# Side-chain swaps in a minibinder against a NusG family protein

A phenylalanine on a β-strand, with a lysine- and serine-bearing loop to one side and a helix presenting leucines to the other, marks this binding site. The target is a transcription termination/antitermination NusG family protein from Flavobacteriaceae, possibly a single domain of it.

Target sequence: MNISKFREGWYVMYTKSNYEKKVFQELKVHFDIFFPTTKKIVQKSQAKRVLEKPLFKSYVFIYLKNEKERLKALRTNGVFNYVNIAGKPVIVTKKEIDTIKLFIGELSNIELAPYEICIGQKRRINFGPFSGYDCYIVDYNGNDKVIVRIDSLKSCVSAELKKVHLAELC

Starting binder, 84 residues: NELEEEQEEINKFYLDVLEIQIKKIFDIIIEIIQAIKNKDEDDEEEKKELKELLQDLIQAIKMFIENLEEFIENNKEFIKKIKQ

Modelled complex:
């Protein structure tokens, strides 16, 4: 019985459209909370603008210690519920959270990729802050991408390969 | 008894969640009504905002139904335990 015993860990809140930042700002005062974003450069007329977009639309990650905290965070304006997959709450591992943080902090052109795209050969990263992580190399639109799987979310995160040198993989 | 006390705690949790969700569904419905009253039908930005509100409503109702189904299934399992 999953509900009879609470599992402490990283949960995923599903938010109202465009409420991710508001939810993050309200809850960060009381909770360990993570709102991953990606930057896109948009050219309107003669000006370039940097837009921050959620990496996972409508998702905000929150570390919950008990049911009281789970219920308290749910009361936040703009939170609809916690994300479930196959009828069970998604609990994201600390390693998966740290992987997303590393990708956003160290690499460029961070995007979601379909979970199914990770078909090629798995590789081990043996250098720098990514040492000990597994990844995939895929050709996408003529550009090689580094992809990691986030199994708890059944998603993949991709990044531009140029900052992860090919000769340093394997 | 302990089995019944445990089930009462589980039921209270589900009822608290469902109550919170109903209030949020109500809030979205009110926003949609207000958007319709003030809508200029030729304004593409207002059409996009209304579409997002409708999508939010659908998602909120879906998540409410998911929790309601879990509540019902949990009580079916409890009834099976008592009959043993």
């Amino acid at each position: 019985m999953n509900i009879s015993k609470f599992r402490e860990g990283w949960y995923v809140m599903y938010t109202k459209s465009n409420y991710e930042k508001k939810v993050f700002q309200e809850l960060k005062v009381h909770f360990d909370i993570f709102f991953p974003t990606t930057k896109k450069i948009v050219q309107k007329s003669q000006a370039k603008r940097v837009l921050e977009k959620p990496l996972f639309k409508s998702y905000v990650f929150i570390y919950l210690k008990n049911e009281k905290e789970r219920l308290k965070a749910l009361r936040t304006n703009g939170v609809f519920n916690y994300v479930n997959i196959a009828g069970k709450p998604v609990i994201v591992t600390k390693k998966e959270i740290d992987t997303i943080k590393l990708f956003i902090g160290e690499l460029s052109n961070i995007e979601l990729a379909p979970y199914e795209i990770c078909i090629g050969q798995k590789r081990r990263i043996n250098f720098g802050p990514f040492s000990g992580y597994d990844c995939y190399i895929v050709d996408y639109n003529g550009n090689d991408k580094v992809i990691v799987r986030i199994d708890s979310l059944k998603s993949c995160v991709s990044a531009e390969l140029k900052k992860v040198h090919l000769a340093e993989l394997c | 008894n302990e089995l019944e006390e445990e089930q009462e705690e589980i039921n209270k949790f589900y009822l608290d969640v469902l109550e919170i969700q109903i209030k949020k569904i109500f809030d979205i419905i009110i926003e949609i009504i207000q958007a319709i009253k003030n809508k200029d039908e030729d304004d593409e930005e207002e059409k996009k905002e209304l579409k997002e509100l409708l999508q939010d409503l659908i998602q909120a109702i879906k998540m409410f139904i998911e929790n309601l189904e879990e509540f019902i299934e949990n009580n079916k399992e409890f009834i099976k335990k008592i009959k043993q």

All structures and binding changes here are computed by a predictive model, and none is measured in the laboratory. Every swap is in the binder, whose helices 1 and 2 face the target. Each variant is built on and compared with the reference, the best design up to that point.

## Aspartate 16 to leucine, phenylalanine 26 to glutamate

The modelled interface improves, and this variant becomes the reference. Binder position 16 in helix 1 rests against target Leu71 before and after, but leucine offers a nonpolar partner that probably suits it better than a carboxylate. Position 26 has no lasting target contact in either form, though its contribution cannot be excluded.

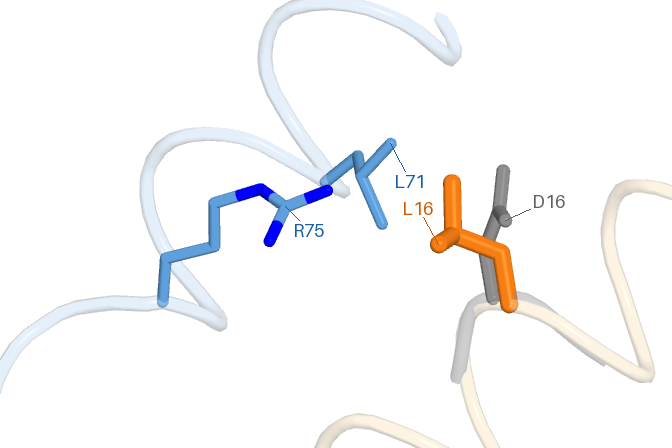
Aspartate 16 to leucine near target Leu71 and Arg75, with the old side chain gray, the new one orange and target residues blue. Only one of the repeated predictions is pictured each time, with dashes for its possible hydrogen bonds; the discussion ignores those that don't recur across predictions.

## Glutamate 6 to proline, lysine 24 to glutamate, methionine 63 to valine

Computed binding goes down sharply, and the binder can no longer be placed reliably. In the reference, binder Lys24 hydrogen-bonds to the backbone of target Leu74, Thr76 and Val79, where glutamate cannot act as a donor to carbonyl oxygens. Valine also has less reach than binder Met63, which lies against target Tyr14 and Asn81, and proline may disturb helix 1. Any of these could contribute.

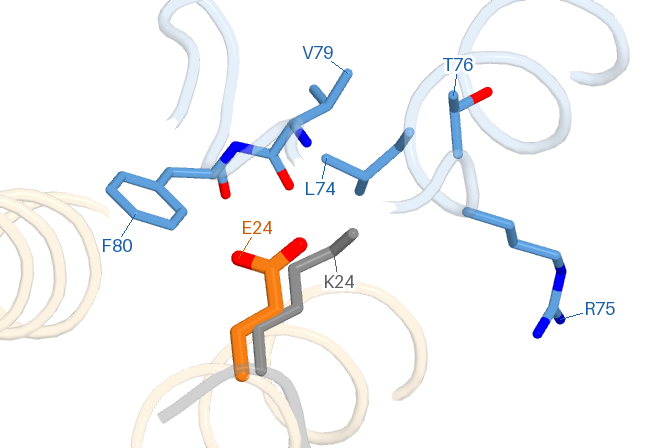
Lysine 24 to glutamate, overlaid on the earlier pose, with target Leu74, Thr76, Val79 and Phe80.

## Valine 17 to alanine, glutamine 21 to asparagine

This pair is predicted to weaken binding. Binder Val17 sits against target Leu74, whereas alanine only grazes Leu71 and Leu74. Binder Asn21 and the backbone of Met63 gain hydrogen bonds to target Asn81, but these apparently do not offset the lost nonpolar packing.

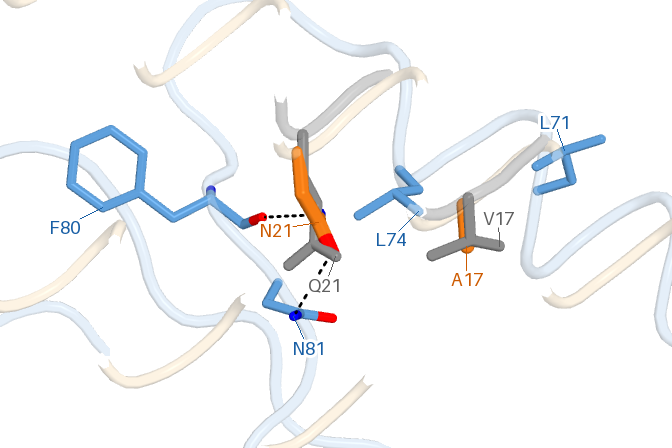
Valine 17 to alanine and glutamine 21 to asparagine, with target Leu71, Leu74, Phe80 and Asn81.

## Glutamate 9 to lysine, glutamine 59 to serine, glutamate 70 to leucine

Computed binding is essentially unchanged, and the reference stays. Binder position 9 gives up only glancing contacts, and Ser59 still meets target Tyr14. Leucine at 70 loses a hydrogen bond to target Asn84, but binder Glu66 forms one instead, which may compensate.

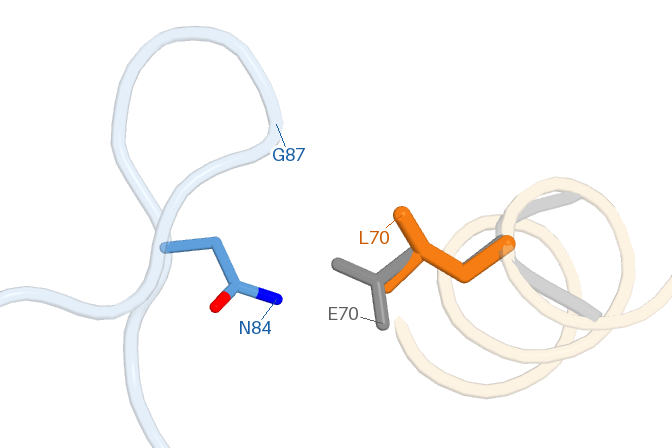
Glutamate 70 to leucine beside target Asn84 and Gly87.

## Leucine 53 to valine, glutamate 66 to arginine

The variant is far inferior by the score and has no dependable pose. In the reference, binder Leu53 only brushes target Lys16, and binder Glu66 only brushes target Asn84, so the contacts do not explain the loss. Charge reversal or poorer packing of helix 2 may be responsible.

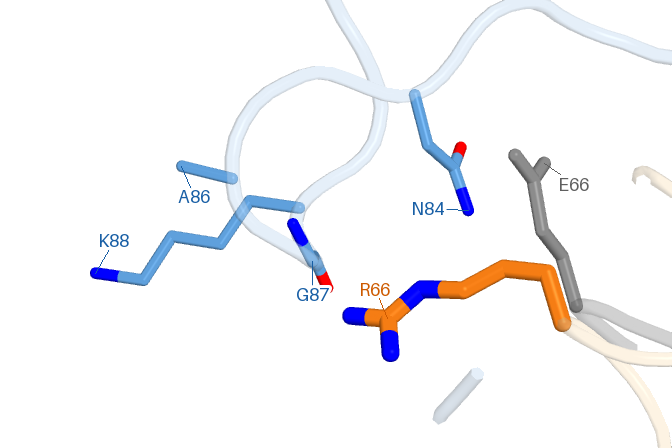
Glutamate 66 to arginine near target Asn84, Ala86, Gly87 and Lys88.

## Phenylalanine 13 to alanine, isoleucine 20 to serine, glutamate 77 to aspartate

Computed binding goes up, and all three swaps carry forward. Binder Phe13 lies against target Glu67, Arg70 and Leu71, while alanine retains only Leu71. Binder Ile20 covers target Leu74 and Arg75, while serine just skims Arg75. Position 77 stays off the interface.

The pose shifts: binder Glu6 settles against target Ile3, Ile10 reaches target Glu67, and Glu9 forms a salt bridge with target Lys68, while binder Leu16 leaves target Leu71. Smaller side chains may let helix 1 seat more favorably, although no single swap can be credited.

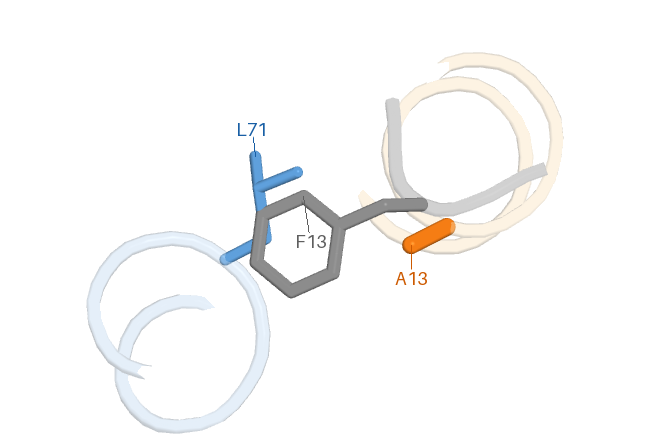
Phenylalanine 13 to alanine beside target Leu71, with the old binder overlaid on the new pose.

## Valine 17 to glycine, alanine 60 to methionine

The modelled interface deteriorates severely, leaving the pose uncertain. Glycine removes the binder side chain that rests on target Leu71, Leu74 and Arg75, and tends to loosen a helix. Binder Ala60 sits against target Phe80, where methionine may be too bulky.

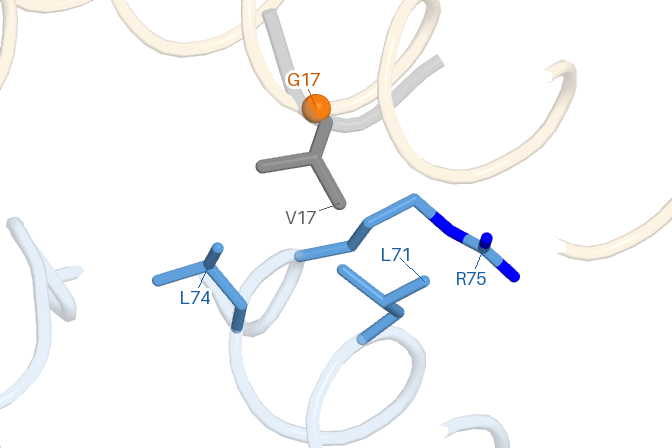
Valine 17 to glycine with target Leu71, Leu74 and Arg75.

## Glutamate 52 to arginine, aspartate 56 to methionine

These swaps are predicted to weaken binding greatly, and no reliable complex emerges. Binder Asp56 hydrogen-bonds to both the backbone and side chain of target Ser17, while Glu52 hydrogen-bonds to target Asn18. Methionine cannot replace the aspartate's bonds, and arginine brings positive charge toward target Lys16 and Lys57. Both plausibly loosen the hold on this loop.

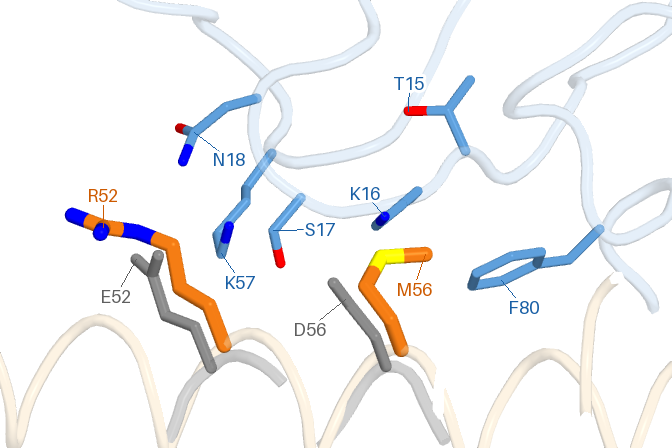
Glutamate 52 to arginine and aspartate 56 to methionine, overlaid on the earlier pose, with target Lys16, Ser17, Asn18 and Lys57.

## Glutamate 6 to alanine, glutamate 45 to aspartate

Computed binding goes down. Alanine scarcely reaches target Ile3, against which binder Glu6 rests, and Asp45 loses the salt bridge from binder Glu45 to target Lys44. Both side chains are probably too short to maintain these outlying contacts.

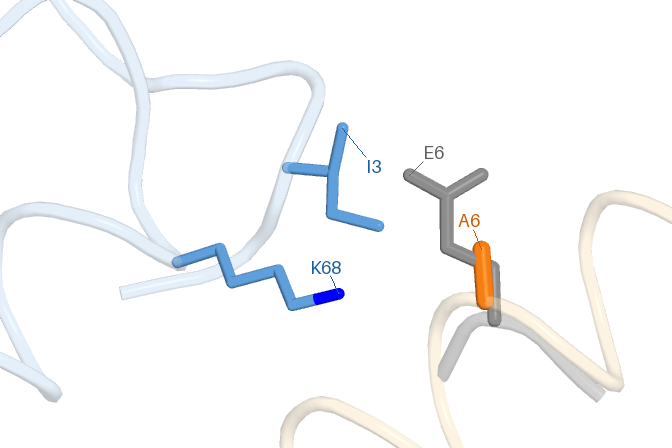
Glutamate 6 to alanine near target Ile3 and Lys68.

## Glutamate 45 to arginine, aspartate 56 to asparagine

By the score, this variant is much inferior. Binder Arg45 loses the salt bridge to target Lys44. Binder Asn56 keeps its contact with target Phe80 but none with Lys16 or Ser17, suggesting that the loop needs the aspartate's charge as well as its shape. Binder Tyr14 gains a hydrogen bond to target Glu67, but other contacts lapse, including the bond from binder Gln21 to the target Phe80 backbone.

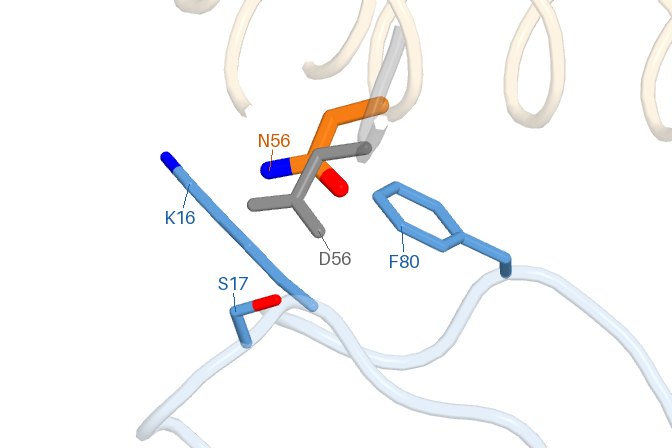
Aspartate 56 to asparagine with target Lys16, Ser17 and Phe80.

## Glutamate 6 to leucine, glutamate 45 to isoleucine, aspartate 56 to tryptophan

The modelled interface deteriorates markedly. Binder Leu6 preserves the contact with target Ile3, but Ile45 cannot pair with target Lys44. Binder Trp56 lies against target Lys16 and Ser17 without the aspartate's hydrogen bonds, and binder Glu52 loses target Ser17 and Asn18. Bulk appears a poor substitute for polar pairing here.

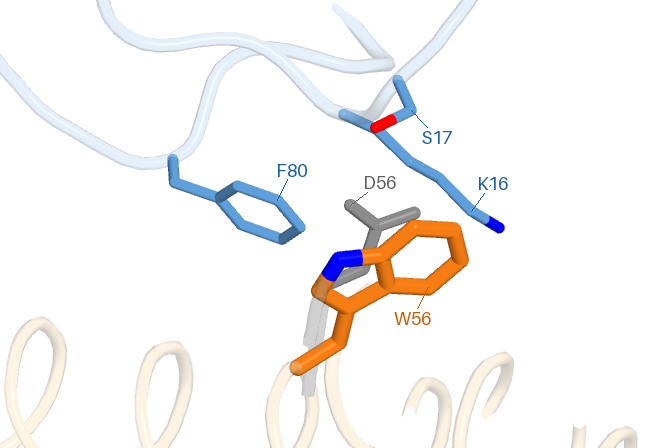
Aspartate 56 to tryptophan with target Lys16, Ser17 and Phe80.

## Valine 17 to alanine, isoleucine 28 to proline

Computed binding goes down steeply, with no trustworthy placement of the binder. Alanine again trims the side chain facing target Leu71 and Leu74. Proline replaces binder Ile28, a partner of target Phe80, and probably kinks helix 1, which may explain why this loss exceeds that of the earlier Ala17 variant.

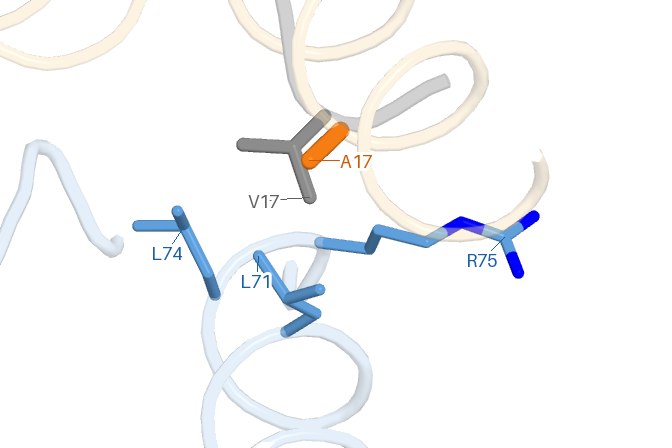
Valine 17 to alanine with target Leu71, Leu74 and Arg75.

## Isoleucine 10 to methionine, lysine 24 to arginine

This combination is predicted to weaken binding substantially. Binder Met10 keeps the isoleucine's target partners. Binder Arg24 keeps the lysine's backbone hydrogen bonds and adds target Arg75, but no longer packs against Val79, and the salt bridge from binder Glu9 to target Lys68 disappears. These changes hardly explain so large a loss, though the broad guanidinium may fit less well than lysine's compact amine.

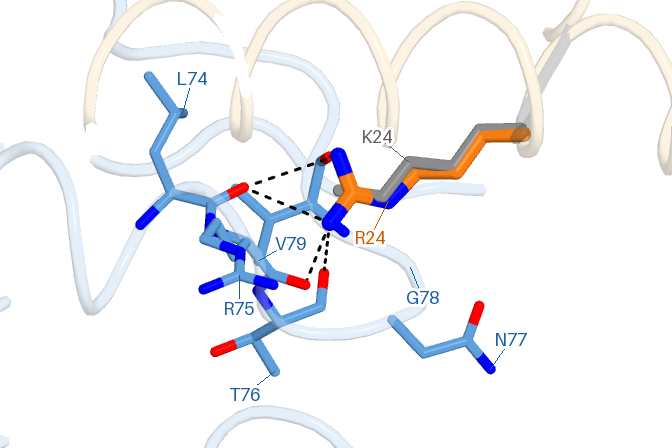
Lysine 24 to arginine among target residues Leu74 to Val79.

## Glutamine 59 to glycine, asparagine 67 to glutamine

The variant proves far inferior by the score. Binder Gly59 loses the glutamine's contacts with target Tyr14 and Phe80 and may destabilize helix 2. Binder Gln67 retains a hydrogen bond to target Asn81 and adds one to the Phe80 backbone, while the binder's Met63 backbone loses its bond to Asn81. Since an earlier variant tolerates serine at 59, glycine is a plausible cause, though not an isolated one.

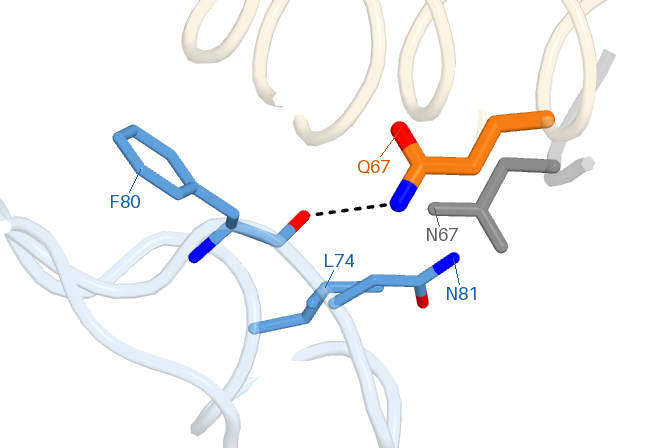
Asparagine 67 to glutamine with target Leu74, Phe80 and Asn81.

## Lysine 48 to glutamate, asparagine 67 to valine

The modelled interface improves, and the variant becomes the reference. Binder Val67 packs against target Asn81 in place of the asparagine's hydrogen bond, and binder Glu66 now bonds to Asn81. Binder Glu6, Glu9 and Ile10 shed some contacts. Position 48 has no persistent target contact, so the rearrangement around Asn81 is the more visible explanation, but added negative charge may also help.

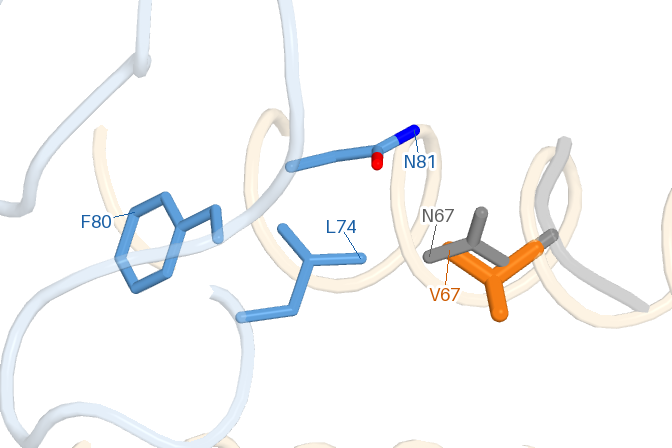
Asparagine 67 to valine with target Leu74, Phe80 and Asn81.

## The final design and what the target favors

This last reference is the best design overall, far superior to the start by the score and with a confidently predicted interface. Its swaps leave Ala13, Leu16, Ser20, Glu26, Glu48, Val67 and Asp77 in the binder.

Final sequence: NELEEEQEEINKAYLLVLESQIKKIEDIIIEIIQAIKNKDEDDEEEKEELKELLQDLIQAIKMFIEVLEEFIENNKDFIKKIKQ

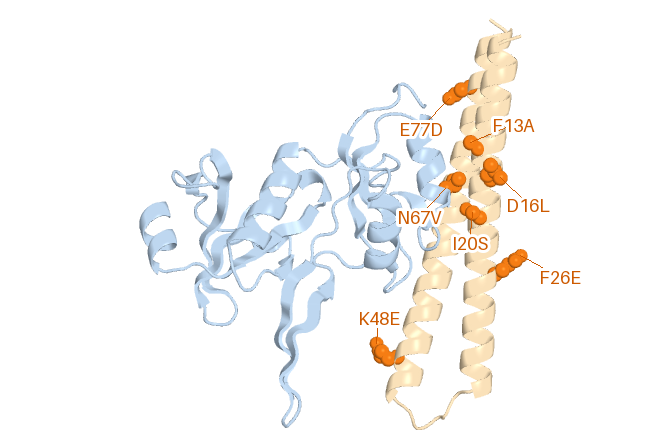
The final complex, with the target pale blue, the binder pale orange and side chains that differ from the start as orange spheres.

Because swaps come in groups, preferences at single positions are inferences. On helix 1, the predictions favor valine at 17 against target Leu71 and Leu74, and lysine at 24 bonding to the backbone of target Leu74, Thr76 and Val79. Small residues at 13 and 20 and leucine at 16 accompany the gains.

On helix 2, they favor aspartate at 56 and glutamate at 52 against the target's Lys16–Asn18 loop. Binder Ile28, Gln59, Ala60 and Met63 surround target Phe80 with largely nonpolar contact, while Glu66 and Val67 offer target Asn81 a hydrogen-bond acceptor and a compact packing partner.

The predictions disfavor proline or glycine in the interface helices, shrinking Val17, replacing Lys24 even with arginine, removing the carboxylate at 56, and putting arginine in place of the glutamates of helix 2.